Scientist: The target is an antibiotic biosynthesis monooxygenase family protein from Nannocystis: MYCWKVKPGQEEAFAAAWSQVTRWIRTHVPGARGSVLLRSAEDPHEFVAIARWTSRAAWEAFPGTEASELQAHRQTMRETAERSRPAAFFEEVDDLTVSGEEERPAGV

The starting binder is a nanobody, numbered sequentially along its chain: QVQLVESGGGLVQAGGSLRLSCTASGRTLSNYVLAWFRQAPGKEREFLATVSWSGGSTYYMDSVKGRFTISRDKGKNTVYLQMDSLKPEDTAVYYCTARHIKGWDYDYWGQGTQVTVSS

Computed backbone of the complex, before any changes:
Amino acid sequence: MYCWKVKPGQEEAFAAAWSQVTRWIRTHVPGARGSVLLRSAEDPHEFVAIARWTSRAAWEAFPGTEASELQAHRQTMRETAERSRPAAFFEEVDDLTVSGEEERPAGV
Amino acid sequence: QVQLVESGGGLVQAGGSLRLSCTASGRTLSNYVLAWFRQAPGKEREFLATVSWSGGSTYYMDSVKGRFTISRDKGKNTVYLQMDSLKPEDTAVYYCTARHIKGWDYDYWGQGTQVTVSS
């Protein structure tokens, strides 16, 4: 779980940059299982990302975001937001969500 | 704070091997991930490999997987990069780095050690 405070008026720029970095991680980092970005309904400048990993070991070995193709997006994230709370790791106890592939729109 | 000092760089023939060492001091590394980067003249920094300090979990970039091995010795507060089957393209300054496991950025960097691979 990662938390950011986004500068007023910069929410779209932050989210777009976050998406570019997170797609790269999902594609290139073994054990990365994707992430969801949430915007607080109570404080529209507060954002939370929930990332899933195959294990704690996979998360611990994570190479970071130093790939050259990510640097512009990382710079945008740094300029538009600050980390608002320390990252936290959780062990998933249960998941009752509907699987993503089974929910894809039929009209594609 | 964490201080990192690299050693073991030098001149080596293509196809040869070299082992880099990085000694850490200043604080406990238990919540840190150690990594090796390199930078060739006129190029951007390139990530190579990570090892988590506590668990010993590793990750490698495809460009070095199978040729390079990262490891750590907790007793010596040292991380290693074993480089085998070296190529002229591996010529660079090699940096030891540390990132807090909860962070995305590498906050601590050594001064670097030069590796030169001649043909």
């Amino acid at each position: 779980m990662y938390c950011w405070k986004v500068k007023p008026g910069q929410e779209e720029a932050f989210a777009a940059a976050w998406s570019q970095v997170t797609r790269w991680i999902r594609t290139h980092v073994p054990g990365a299982r994707g992430s969801v970005l949430l915007r607080s309904a109570e404080d529209p400048h507060e954002f939370v990302a929930i990332a899933r990993w195959t294990s704690r070991a996979a998360w611990e070995a994570f190479p970071g975001t130093e790939a050259s193709e990510l640097q512009a997006h990382r710079q945008t994230m740094r300029e538009t937001a600050e980390r608002s709370r320390p990252a936290a790791f959780f062990e998933e106890v249960d998941d009752l969500t509907v699987s993503g592939e089974e929910e894809r729109p039929a009209g594609v | 704070q964490v201080q990192l000092v690299e050693s073991g760089g030098g001149l080596v023939q293509a196809g040869g091997s070299l082992r880099l060492s990085c000694t850490a001091s200043g604080r406990t590394l238990s919540n840190y991930v150690l990594a090796w980067f390199r930078q060739a003249p006129g190029k951007e920094r390139e990530f190579l490999a990570t090892v988590s300090w506590s668990g010993g979990s590793t990750y490698y970039m495809d460009s070095v997987k199978g040729r390079f091995t990262i490891s750590r010795d907790k007793g010596k507060n040292t991380v290693y990069l074993q480089m085998d089957s070296l190529k002229p393209e591996d010529t660079a300054v090699y940096y030891c780095t540390a990132r807090h496991i909860k962070g995305w950025d590498y906050d601590y960097w050594g001064q670097g050690t030069q590796v030169t691979v001649s043909s």

All structures and binding outcomes here are predicted from modeled complexes, not measured.

The first mutant is W104G, in the binder's CDR3. What happens?

Colleague: W104 rests against target Y2, W4, V21, T65, R74 and M77. Glycine is predicted to destabilize the complex severely, and no reliable binding mode emerges. Losing the indole probably leaves a largely hydrophobic site unfilled.

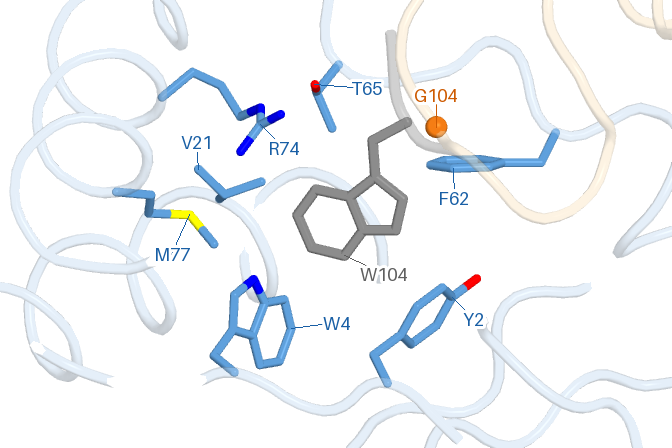
W104G, with the old side chain gray, the new residue orange and target residues including Y2, W4 and M77 blue. The close-ups each come from a single predicted structure, whose polar contacts are dashed; the text follows the consensus of the predictions, so the two can differ.

Scientist: What about R99Y, in the same loop?

Colleague: R99 lies against target F62 and hydrogen-bonds to its backbone. The mutant underperforms badly in silico, with no clear placement on the target. A rigid, neutral ring may be unable to stand in for a flexible, positive donor.

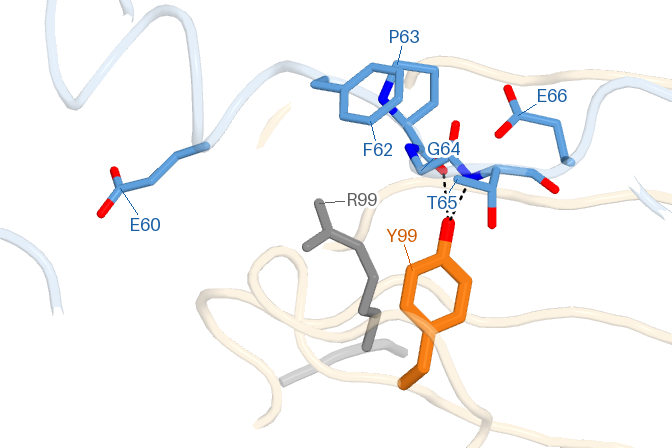
R99Y beside target E60, F62 and P63.

Scientist: And T50F/Y59R/W104Q together?

Colleague: Besides W104, this changes two CDR2 residues. T50 hydrogen-bonds to the backbone of target A61, while Y59 bonds to that of target H28 and touches P30, A61 and P63. The predicted effect is strongly negative. No dependable complex forms in the model, and no single substitution can be blamed.

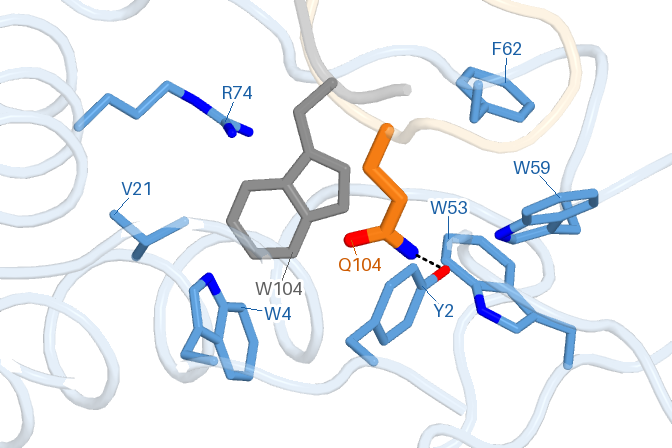
W104Q among target Y2, W4, V21 and R74.

Scientist: What does S52A do in CDR2?

Colleague: S52 sits against target E60, and predicted binding is essentially unchanged, so the starting design remains the parent. Alanine keeps that contact, and binder E44 gains a hydrogen bond to target S68. The hydroxyl seems dispensable.

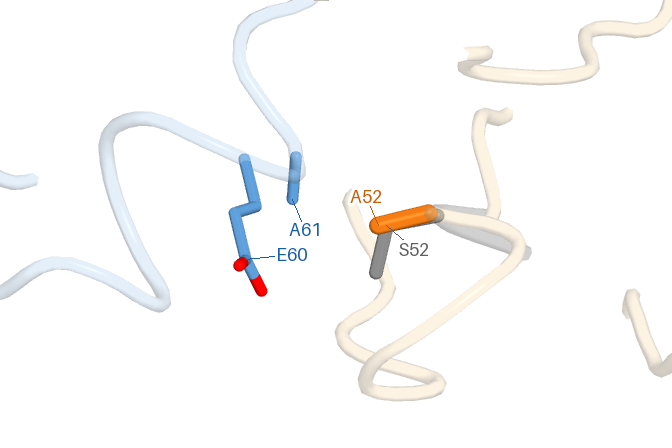
S52A next to target E60 and A61.

Scientist: And S52H?

Colleague: Replacing the same serine beside target E60 is computed to be highly unfavorable. The binder's position becomes uncertain. Since alanine is tolerated, histidine is probably too bulky.

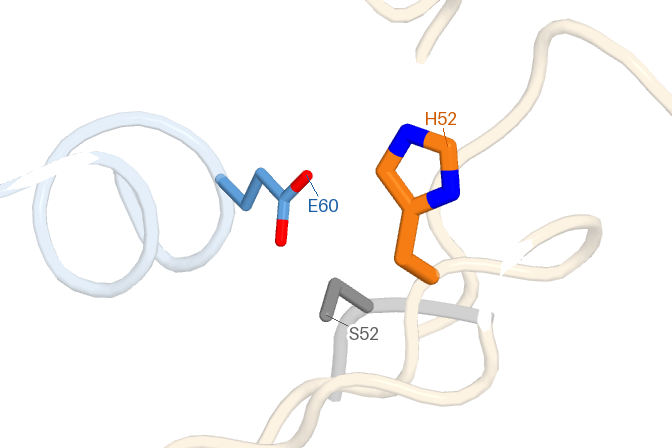
S52H with target E60.

Scientist: How does S52A/Y59F/K102R fare?

Colleague: S52 and Y59 have the contacts already described. K102, in CDR3, touches target A87, hydrogen-bonds to its backbone, and uses its own backbone to bond to target R83. The mutant is predicted to bind more tightly and becomes the parent.

A52 still meets target E60. F59 gives up target H28 and A61 to lie against W24, V29, P30 and P63, and binder M61 also reaches W24. R102 adds target P86 and a backbone-to-backbone bond with A87. Phenylalanine plausibly suits its nonpolar surroundings, but this mutant cannot apportion the credit.

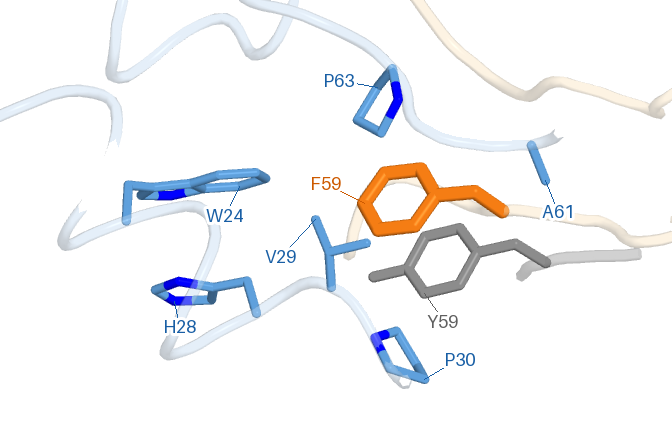
Y59F amid target W24, H28, V29, P30 and P63.

Scientist: What follows from T58Y, in CDR2?

Colleague: T58 only grazes target A61. The mutant is predicted to bind more weakly. Tyrosine makes no better contact, while binder F59 loses target W24 and binder I101 loses target W59, so the added bulk may shift the fit.

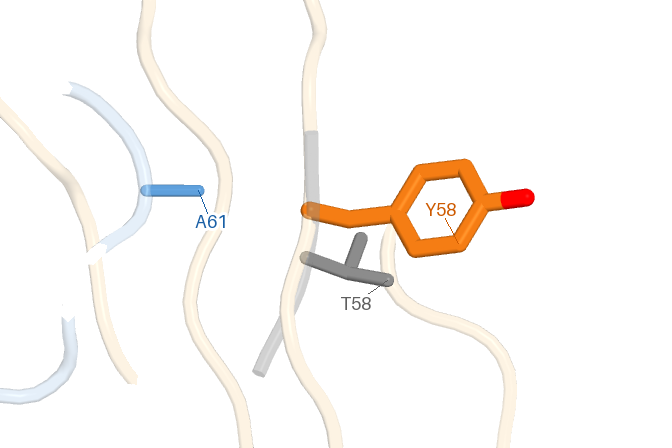
T58Y near target A61.

Scientist: What about R99Q?

Colleague: In this parent, R99 still hydrogen-bonds to the backbone of target F62. Glutamine is predicted to destabilize the complex greatly, leaving no trustworthy arrangement. It can donate hydrogen bonds too, which suggests that charge or reach also matters.

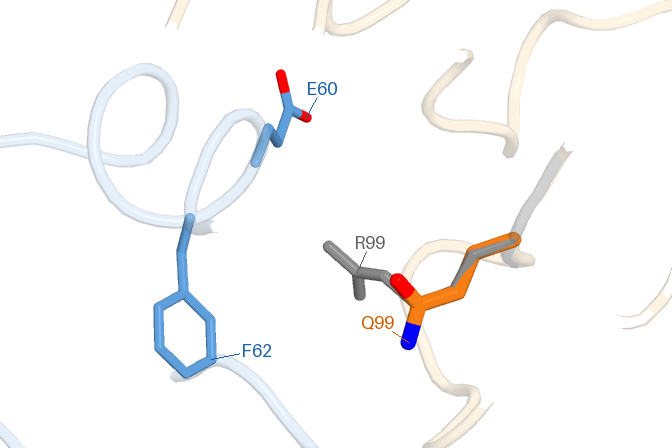
R99Q alongside target E60 and F62.

Scientist: And W104F?

Colleague: Here W104 contacts target Y2, W4, T65 and R83. The mutant underperforms in silico. Phenylalanine keeps all but T65, and binder F59 loses target W24, although binder T50 and Y106 gain contacts with target P63. The smaller ring probably fills the site less well.

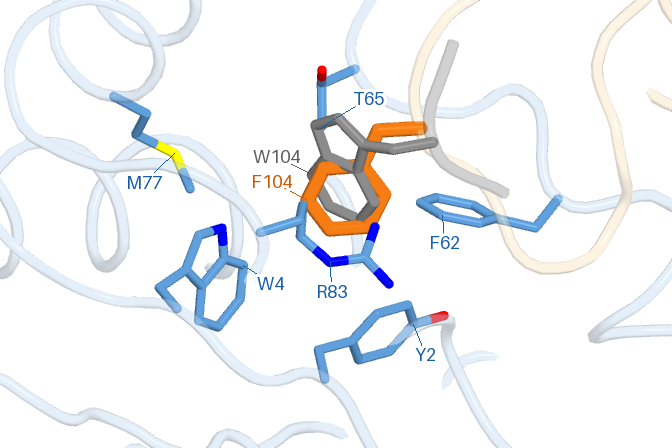
W104F with target Y2, W4, T65 and R83.

Scientist: What is the prediction for T50K?

Colleague: T50 hydrogen-bonds to the backbone of target A61. Lysine is computed to be very unfavorable, with no convincing docked structure. A long, charged chain may not fit where threonine sits so close to the target.

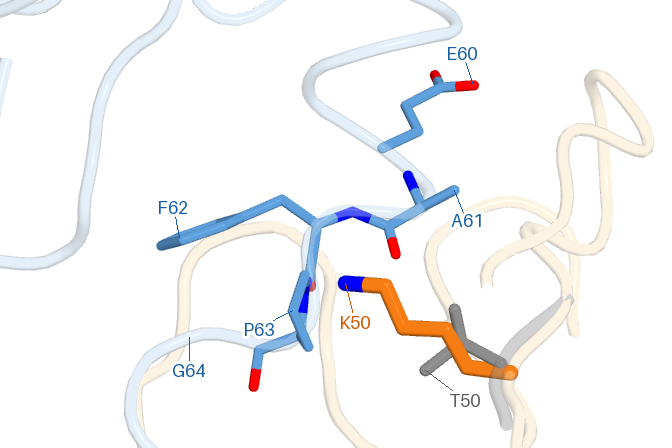
T50K beside target A61, F62 and P63.

Scientist: And V33E, in CDR1?

Colleague: V33 just brushes target E60. The predicted effect is sharply negative. There is no reliable geometry to inspect, but repulsion between the two glutamates is a reasonable guess.

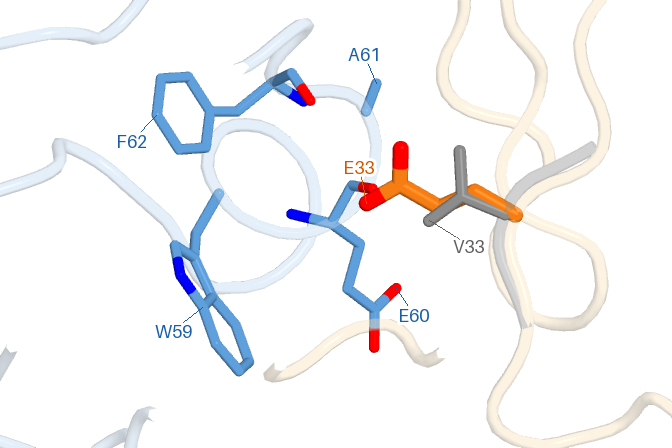
V33E near target W59, E60 and A61.

Scientist: How about I101F, in CDR3?

Colleague: I101 leans on target W59. Phenylalanine is predicted to stabilize the complex, and this mutant becomes the parent. F101 touches both W59 and E60 of the target, perhaps because a flat ring covers more of that surface. Binder R102 also reaches target W59, W104 trades target Y2 and T65 for M77 and R78, and binder D105 no longer sits near the like-charged target E66.

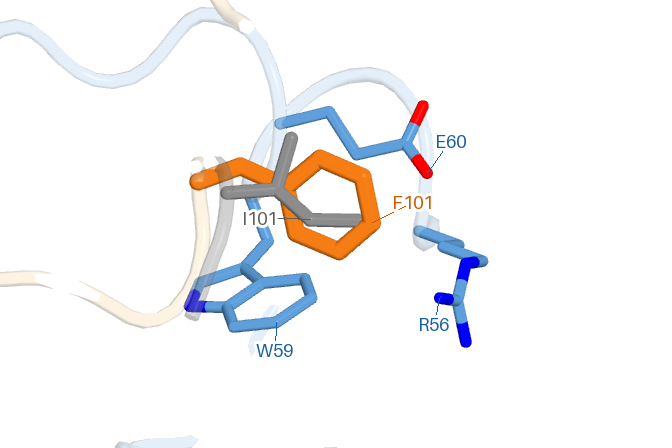
I101F with target R56, W59 and E60.

Scientist: What does F59Y/H100N/F101I do?

Colleague: F59 now touches target V29, P30 and P63, F101 covers target W59 and E60, and its CDR3 neighbor H100 has no consistent partner. The mutant is predicted to bind far more weakly. Y59 swaps target V29 for A61, I101 keeps only target E60, and N100 remains unengaged. Reduced hydrophobic contact is a likely cause, though the substitutions cannot be separated here.

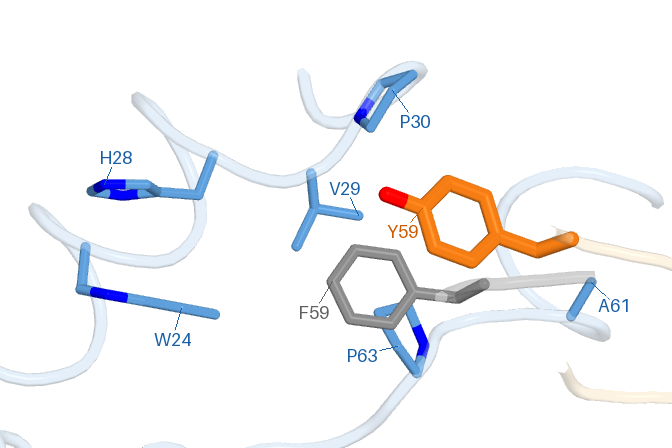
F59Y among target W24, V29, P30 and A61.

Scientist: And R99K?

Colleague: R99 donates its hydrogen bond to the backbone of target F62. Lysine performs about equally in silico, so the parent keeps arginine. K99 preserves the bond and touches target G64. Set beside tyrosine and glutamine, this suggests that the position needs a long, positive side chain.

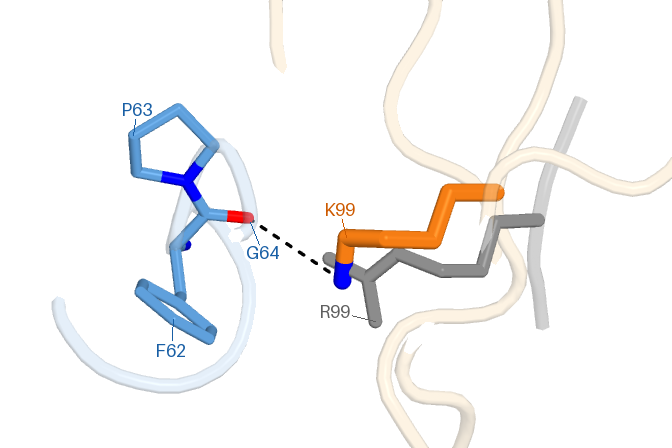
R99K beside target F62, P63 and G64.

Scientist: What about S57W, in CDR2?

Colleague: S57 touches target A57 and hydrogen-bonds to its backbone. The predicted effect is neutral, and the parent stays. Tryptophan loses the bond but spreads over target A57, A58 and A61, which may compensate.

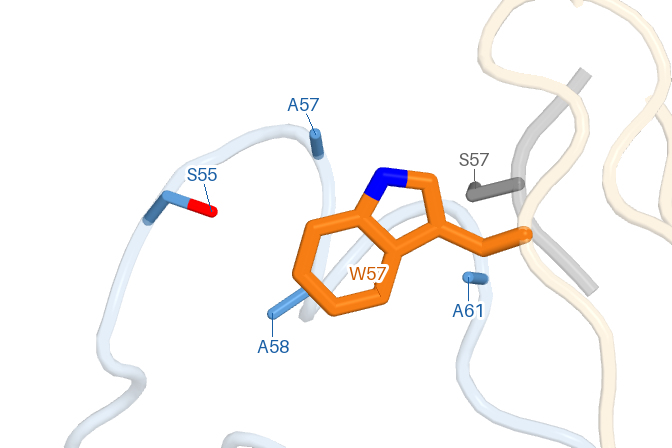
S57W with target A57, A58 and A61.

Scientist: How does F59T/W104Y/Y106S turn out?

Colleague: F59 meets target V29, P30 and P63, and W104 meets target W4, M77, R78, E82 and R83. Y106, in CDR3, touches target E66 and hydrogen-bonds to the backbone of P63. The combination is predicted to destabilize the complex severely, and the binder finds no well-defined position. Shrinking several aromatic residues probably removes too much packing, but their shares are unknown.

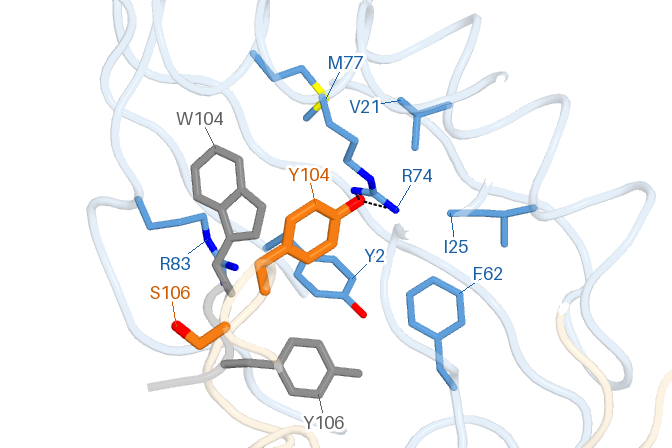
W104Y/Y106S with target Y2, F62, R74, M77 and R83.

Scientist: And F59Y alone?

Colleague: This adds just a hydroxyl to the ring lying on target V29, P30 and P63. It is computed to be strongly unfavorable. Y59 again exchanges target V29 for A61, while binder M61 loses target W24 and binder F47 loses target E66. The hydroxyl seems poorly suited to this nonpolar patch, which supports a role for Y59F in the earlier gain.

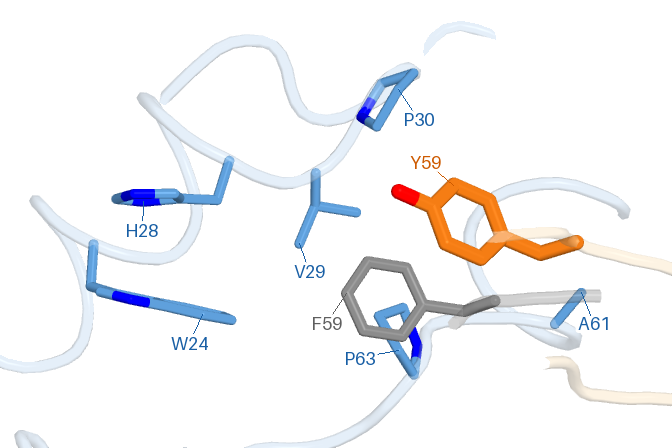
F59Y next to target W24, V29, P30, A61 and P63.

Scientist: What happens with R102K?

Colleague: R102 touches target W59, P86 and A87 and hydrogen-bonds with R83 and A87. Restoring lysine outperforms the parent in silico and is carried forward. K102 retains target W59 and A87, including the backbone-to-backbone bond, but loses the rest. Elsewhere, binder V33 and A52 gain target A61 and T50 gains target P63, while binder T50 and S57 lose hydrogen bonds. These contacts do not clearly explain the gain.

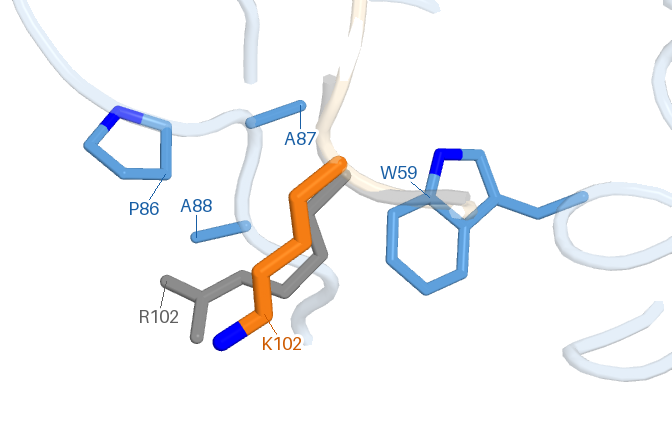
R102K beside target W59, P86 and A87.

Scientist: And F59Y/F101V/W104F?

Colleague: In this parent, F59 contacts target W24, V29, P30 and P63, and F101 contacts target W59 and E60. W104 hydrogen-bonds to target T65 and lies against R74, M77, R78 and R83. The mutant is predicted to bind much more weakly, with no credible binding mode. That agrees with the separate results for F59Y and W104F, while the part played by F101V is unknown.

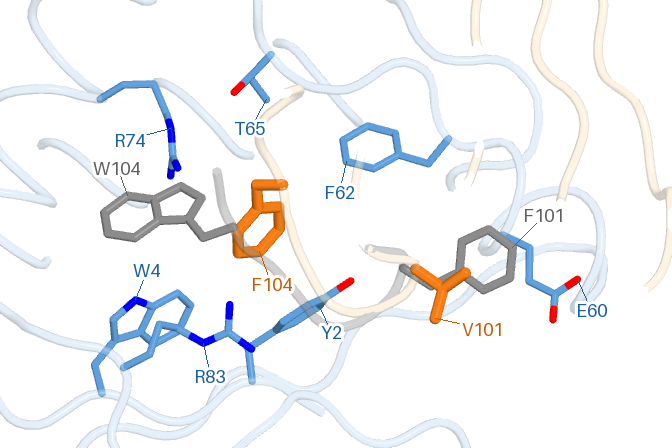
W104F/F101V with target Y2, W4, E60, T65 and R74.

Scientist: Which design is best overall?

Colleague: The one carrying S52A/Y59F/I101F, with lysine back at 102. It has a confidently modeled interface and is predicted to bind far more tightly than the start: QVQLVESGGGLVQAGGSLRLSCTASGRTLSNYVLAWFRQAPGKEREFLATVAWSGGSTFYMDSVKGRFTISRDKGKNTVYLQMDSLKPEDTAVYYCTARHFKGWDYDYWGQGTQVTVSS

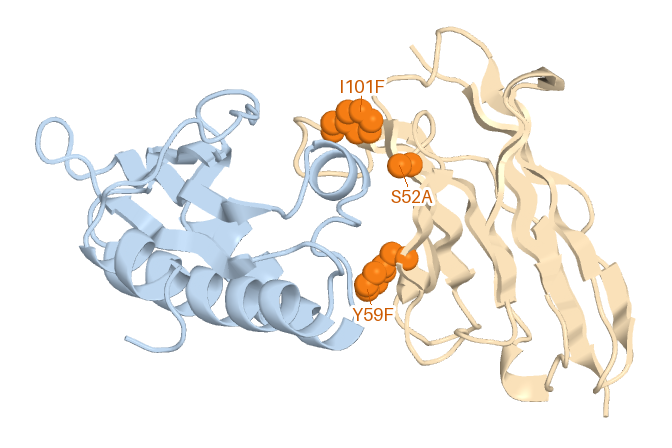
The whole final complex, with the target pale blue, the binder pale orange and the side chains of S52A/Y59F/I101F as orange spheres.

Scientist: What does this target want from a binder?

Colleague: The predictions favor three aromatic anchors. Phenylalanine at 59 suits the target's W24, V29, P30 and P63 patch, phenylalanine at 101 covers target W59 and E60, and tryptophan at 104 fills the site by target T65, R74 and M77. They also favor arginine or lysine at 99 to meet the backbone of target F62, and lysine over arginine at 102.

Small residues suit 50 and 52: threonine at the former, serine or alanine at the latter. Position 57 tolerates even tryptophan. Binder D105 forms salt bridges with target R74 and R78, and Y106 bonds to the backbone of target P63, though neither is tested alone.

The predictions argue against tyrosine at 58 or 59, a smaller residue at 104, a neutral one at 99, bulk at 50 or 52, and glutamate at 33 near target E60.